# Fitting a nanobody to ribosomal protein eL33

A glutamate sits on a strand of large ribosomal subunit protein eL33, with a valine and an isoleucine on one side and a glycine-rich loop on the other. Our nanobody (VHH) is modelled against this site. A structure prediction model supplies every structure and binding outcome here; none is measured.

Target: MAKGVVIQFRRGRKTYTPRHFLIEIGGLKSREEAKKWVGKIVRWKSSGKKEKVISGKISAPHGKKGVVRAIFERGLPGQAIGTEVEIDGT

Starting nanobody: QVQLVESGGGLVQAGDSLRVSCAGSGFPFENYYMGWFRQAPGKEREFVASILLSGYAFYADSVRGRFTISRDNAESMMYLQMNSLKPEDTAVYYCAASSSIPFYRGDEKYANYWGQGTQVTVSS

Backbone model:
Amino acid sequence: MAKGVVIQFRRGRKTYTPRHFLIEIGGLKSREEAKKWVGKIVRWKSSGKKEKVISGKISAPHGKKGVVRAIFERGLPGQAIGTEVEIDGT
Amino acid sequence: QVQLVESGGGLVQAGDSLRVSCAGSGFPFENYYMGWFRQAPGKEREFVASILLSGYAFYADSVRGRFTISRDNAESMMYLQMNSLKPEDTAVYYCAASSSIPFYRGDEKYANYWGQGTQVTVSS
């Protein structure tokens, strides 16, 4: 199980509710390392008393470092930016 | 042999600006996530700011808009520019480094290395 940080989302023209997010996976230093994570499940957990879990899947590397694109089953709340996600290991 | 050495702390007046620095040595600086934490007397150490390998930065709500974190990988330096300082910013400021986990808001447990701290005192 690896950790990552929600960086931001990318809004598509046809999908107004943003489900597409950028994640920086901890410890990854290159795009080649990031490619190995495509297809892995990512989970965001809310911090409230009633825990919510929103799952997503890593869809592609992004840029030159350990950043990936993820598509979640539904949009993350705005306060998810800068918070931790858990990612199934390779 | 890993060292993080903070500098640039001091006594300033409310409303002033101050820049603190962190020099890293003994590790591949450009591959480490870096962050600033602070501890006021009688309080728990708290997150101030972090900077990711991608260049994205995160800030505690109490400092957002006033503080700016940056890094210079060529010089193995990280900086915290503190503007519009308030008495409640008085604390020992620590730099921290992590090789594998980004510092996200509030989670210092991922730090591999810590500096000794530099005192910042803001008088009214």

Numbering is sequential along each chain. The glutamate is target E24, and it initially hydrogen-bonds to nanobody Y33, L53 and S54. Each mutant is built on, and compared with, the running best. Substitutions always refer to the nanobody.

## 1. N31W, L53K and Y110Q

Problem: N31 in CDR1 rests against target K29, the L53 backbone in CDR2 bonds to target E24, and Y110 in CDR3 grazes target K3 and E84. What do N31W, L53K and Y110Q do?

Solution: Predicted affinity decreases. The model cannot place this mutant reliably, so no single substitution can be blamed.

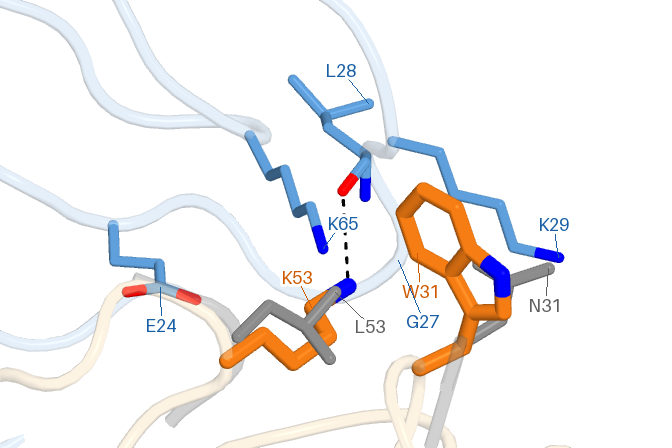
L53K and N31W near target E24, K29 and K65, with old side chains gray, new ones orange and target residues blue. Each close-up shows one of several predicted models, with close polar atoms joined by dashes; some don't hold up in repeat predictions, and the text doesn't count them.

## 2. F58H

Problem: F58 in CDR2 lies against target V5, I81 and G82. How does F58H fare?

Solution: It is predicted to be strongly deleterious, and no dependable pose emerges. In this arrangement, a polar ring may sit poorly against the hydrophobic patch.

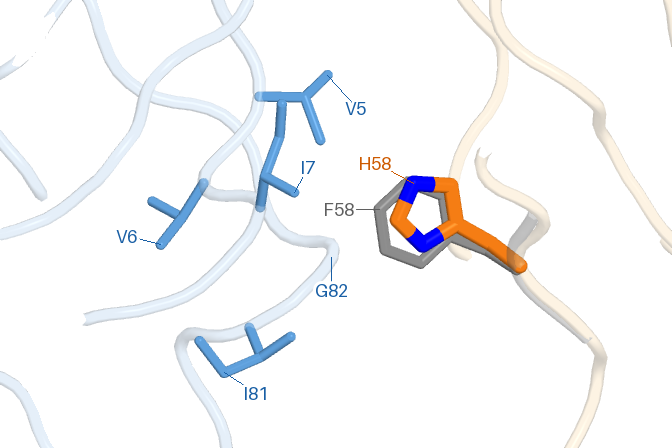
F58H, overlaid on the earlier pose, beside target V5, I81 and G82.

## 3. S54T, S99G and I101P

Problem: S54 in CDR2 hydrogen-bonds to target E24 through both backbone and side chain. In CDR3, S99 brushes target G27 and K29, and I101 brushes target K3. What follows from S54T, S99G and I101P?

Solution: The mutant is predicted to bind far more weakly, with its placement uncertain. Threonine might crowd the glutamate, or glycine and proline might reshape CDR3.

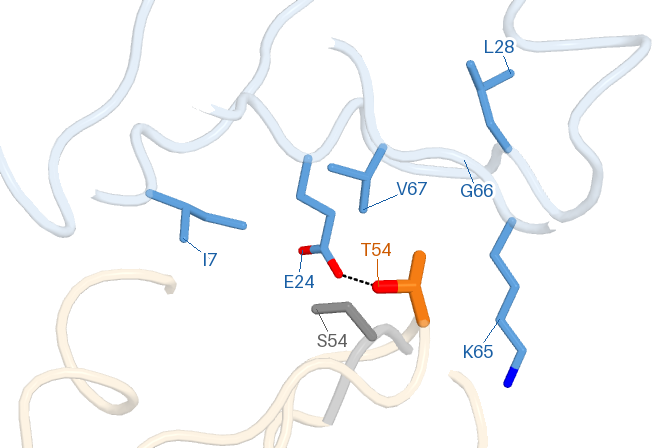
S54T near target E24, K65 and V67.

## 4. L53Y, S54N and S99T

Problem: L53 and S54 both bond to target E24, while S99 skims the target loop. What happens with L53Y, S54N and S99T?

Solution: Predicted affinity falls sharply, and the pose is unresolved. Larger side chains may distort the CDR2 turn that holds the glutamate.

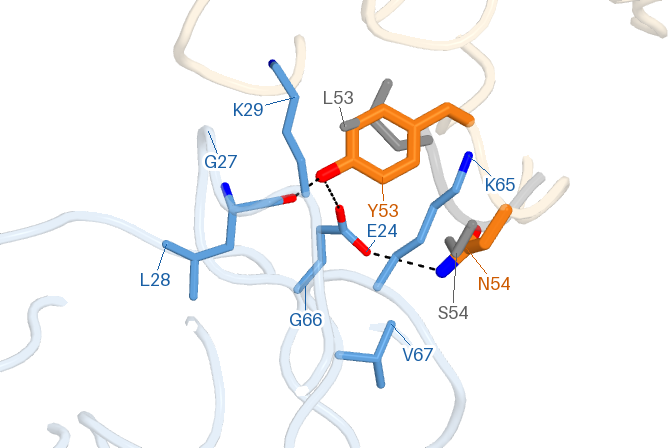
L53Y and S54N near target E24, L28 and K65.

## 5. Y110N

Problem: Y110 makes only glancing contact with target K3 and E84. Does Y110N matter?

Solution: It is predicted to be neutral. N110 has no lasting target contact, suggesting that the tyrosine contributes little. The starting design remains the running best.

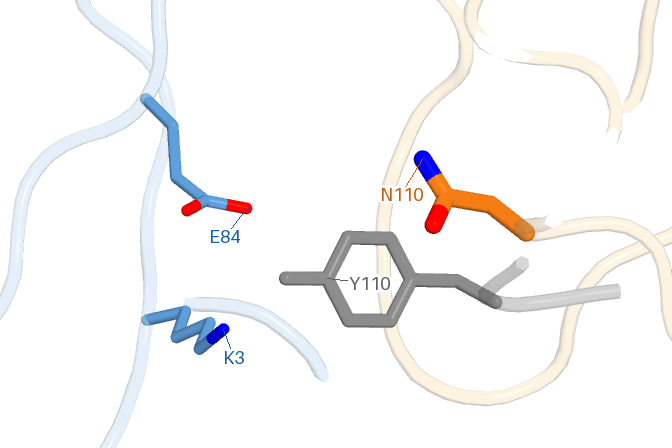
Y110N beside target K3 and E84.

## 6. L52R and S54N

Problem: L52 in CDR2 nestles against target I7 and E24, and S54 bonds to that glutamate. What is the effect of L52R with S54N?

Solution: The pair is predicted to be strongly deleterious, leaving no trustworthy pose. Arginine could pair with glutamate in principle, but may fit badly beside the isoleucine. S54N could equally be responsible.

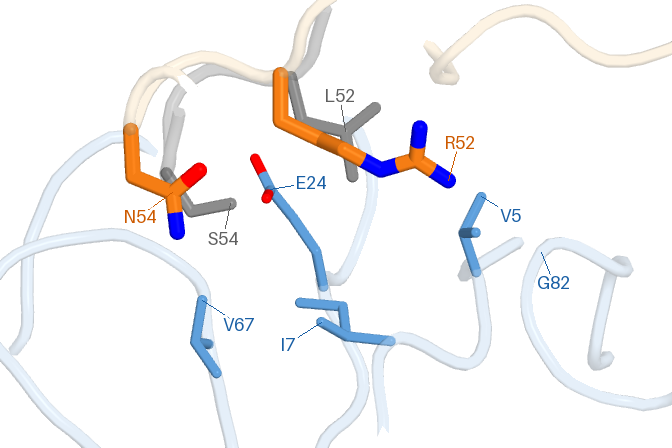
L52R and S54N, overlaid on the earlier pose, near target I7 and E24.

## 7. L52S and F58Y

Problem: L52 and F58 together cover target V5, I7 and I81. How do L52S and F58Y change things?

Solution: The mutant is predicted to bind more weakly and cannot be docked with confidence. Both substitutions add a hydroxyl, and serine also removes bulk, probably weakening the hydrophobic contact.

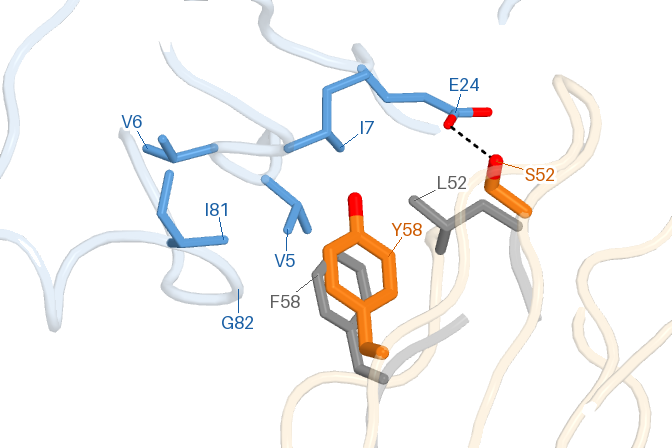
L52S and F58Y near target V5, I7 and I81.

## 8. L52K, Y56V and Y104R

Problem: L52 touches target I7 and E24. Y56 in CDR2 contacts target I7 and Q8, and Y104 in CDR3 lies on target V5 and hydrogen-bonds to target E84. What about L52K, Y56V and Y104R?

Solution: Predicted affinity decreases steeply, with no settled pose. Losing two rings while placing two charges near nonpolar surface is a plausible cause.

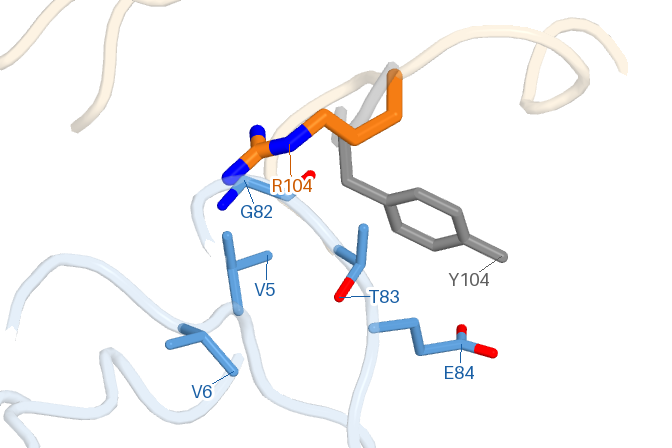
Y104R, overlaid on the earlier pose, near target V5 and E84.

## 9. L53R

Problem: L53 bonds to target E24 through its backbone. What does L53R do?

Solution: It is predicted to be deleterious, and the pose becomes unreliable. Arginine has the same backbone, so that bond alone does not explain the result. Leucine may suit the turn better than longer or bulkier residues.

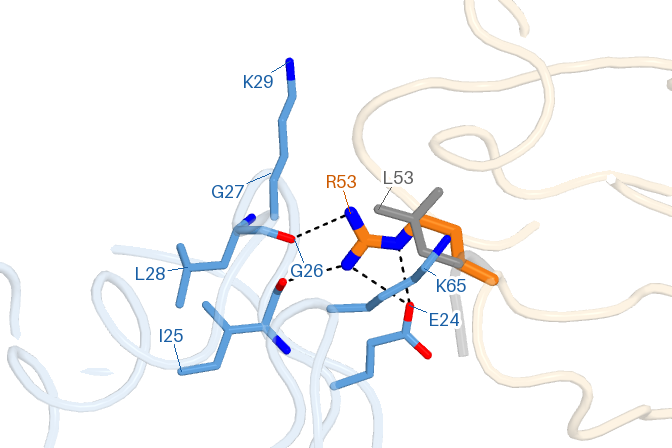
L53R near target E24, K29 and K65.

## 10. N31D and Y110R

Problem: N31 leans on target K29, and Y110 just reaches target K3 and E84. How do N31D and Y110R perform?

Solution: Predicted affinity increases, making this the running best. D31 keeps its packing and forms a salt bridge with target K29, while R110 forms one with target E84. Complementary charges probably help, though their shares cannot be separated.

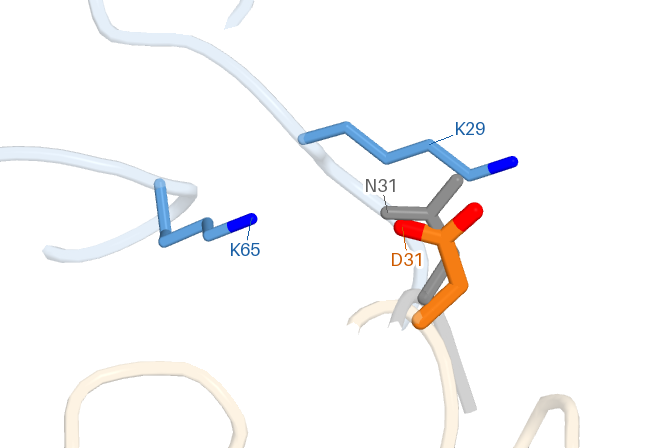
N31D beside target K29 and K65.

## 11. Y33H and S100E

Problem: Y33 in CDR1 hydrogen-bonds to target E24 and the target G27 backbone. S100 in CDR3 now only skims target G26 and G27. What comes of Y33H and S100E?

Solution: The mutant is predicted to bind much more weakly, without a credible pose. Histidine may be too short to span both partners, and another carboxylate may be unwelcome near the target glutamate.

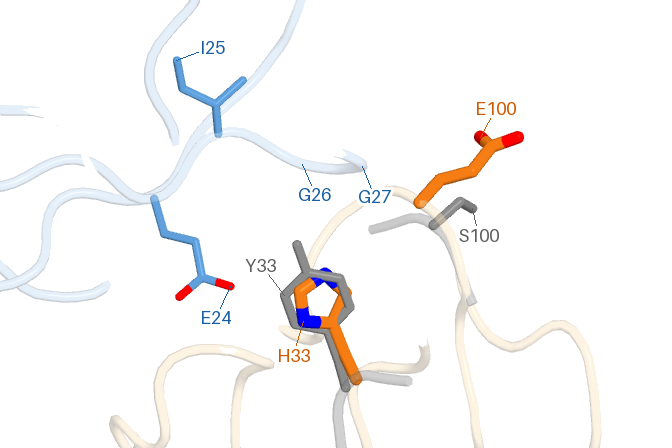
Y33H and S100E near target E24, G26 and G27.

## 12. E30Y and Y104T

Problem: E30 in CDR1 grazes target K65, while Y104 contacts target V5 and E84. Where do E30Y and Y104T lead?

Solution: They are predicted to be deleterious together. Y30 finds no stable contact, and T104 only brushes target G82, T83 and E84. The lost tyrosine packing and hydrogen bond are the likelier cause.

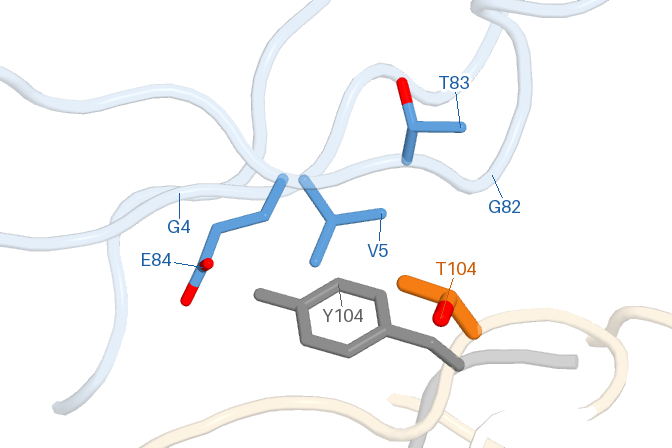
Y104T near target V5, G82 and E84.

## 13. Y56F, P102G and R110Y

Problem: Y56 now rests on target I7, P102 in CDR3 sits on target V5, and R110 pairs with target E84. What do Y56F, P102G and R110Y bring?

Solution: The trio is predicted to be beneficial and becomes the running best. The pose shifts, and F56 covers target I7, I81 and G82. G102 and Y110 only graze target K3, but I101 gains packing on target K3 and V5, and D31 gains a salt bridge to target K65. L52 leaves target I7, and F58 leaves target V5 and I81.

Phenylalanine may suit the nonpolar patch, and glycine may let CDR3 resettle, but neither is tested alone.

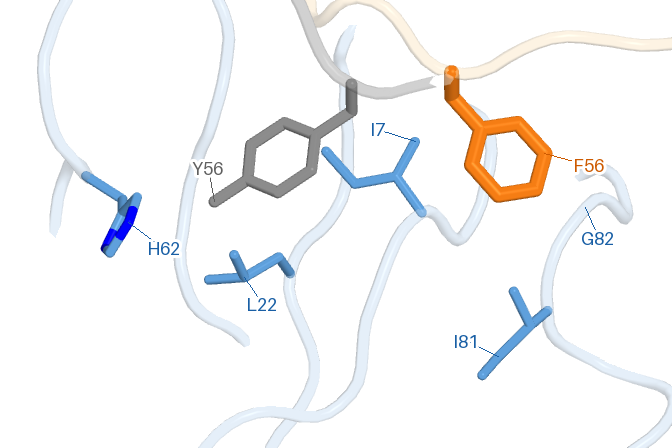
Y56F beside target I7, I81 and G82.

## 14. F58T

Problem: F58 now packs only against target G82. What does F58T do here?

Solution: The mutant is predicted to bind more tightly and takes over as the running best. T58 makes no persistent target contact. Y104 now packs on target G82 and bonds to its backbone, while nanobody R105 loses its bond there.

With F56 covering the patch, a smaller residue at 58 may make room for Y104. The earlier histidine was tried when F58 still did that covering.

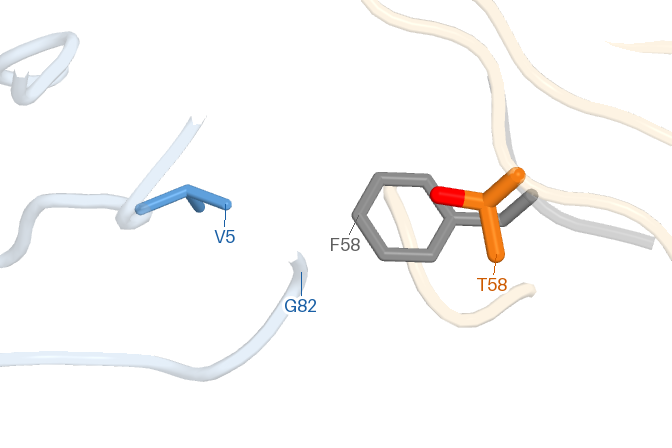
F58T near target V5 and G82.

## 15. L53Y and S54A

Problem: L53 and S54 still hydrogen-bond to target E24. How does L53Y fare with S54A?

Solution: Predicted affinity drops heavily, and the model finds no convincing pose. Alanine lacks serine's hydrogen-bonding hydroxyl, and tyrosine may disturb the turn.

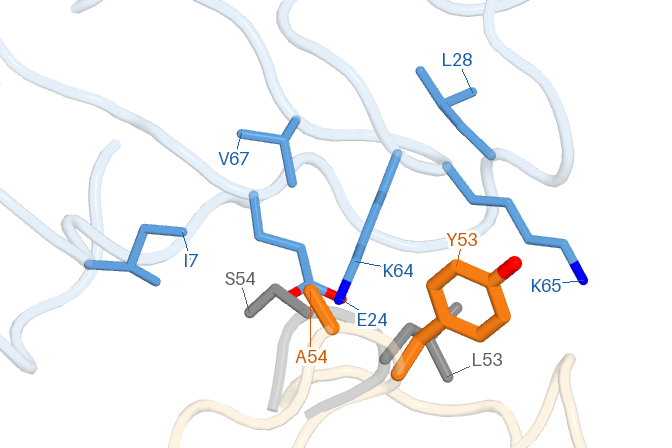
L53Y and S54A, overlaid on the earlier pose, near target E24 and K65.

## 16. R105Y

Problem: R105 in CDR3 lightly touches target E84. What is the result of R105Y?

Solution: It is predicted to be strongly deleterious. Y105 packs on target V5, T83 and E84 and bonds to the backbone of target G82 and E84. However, Y104 loses its G82 bond and its packing on G82 and E84. The two rings apparently compete for one surface.

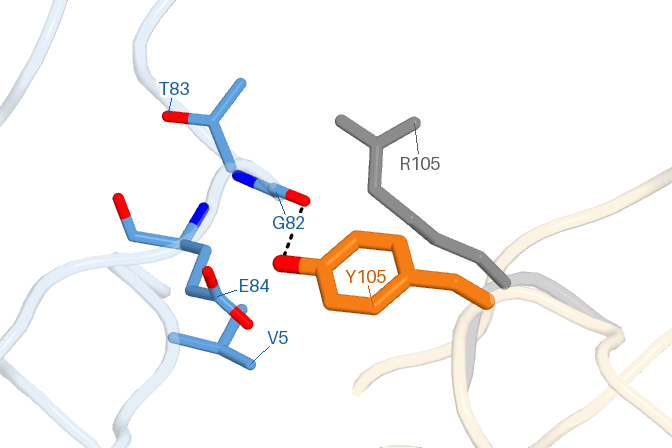
R105Y near target V5, G82, T83 and E84.

## What eL33 asks of a binder

The overall best is mutant 14, carrying N31D, Y56F, F58T and P102G. It has a confidently modelled interface and is predicted to bind far more tightly than the starting design.

Final nanobody: QVQLVESGGGLVQAGDSLRVSCAGSGFPFEDYYMGWFRQAPGKEREFVASILLSGFATYADSVRGRFTISRDNAESMMYLQMNSLKPEDTAVYYCAASSSIGFYRGDEKYANYWGQGTQVTVSS

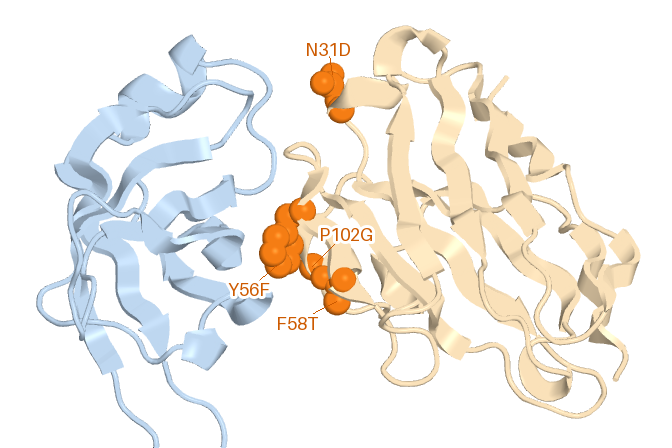
The final complex, with the target pale blue, the nanobody pale orange and side chains that differ from the start as orange spheres.

The predictions favor keeping nanobody L53 and S54 to hydrogen-bond with target E24, and Y33 to reach the target G27 backbone. They favor hydrophobic side chains at nanobody L52, F56 and I101 over target V5, I7 and I81, and an aspartate at 31 near target K29 and K65. Nanobody Y104 is best left room against target V5, G82 and E84, helped in the final pose by a small residue at 58. Glycine at 102 accompanies that pose, and position 110 appears tolerant.

The predictions disfavor arginine at 53 and a competing ring at 105. Charged or polar residues at 52, and replacements for Y33, S54 or Y104, also look risky, although those were only tried in combination.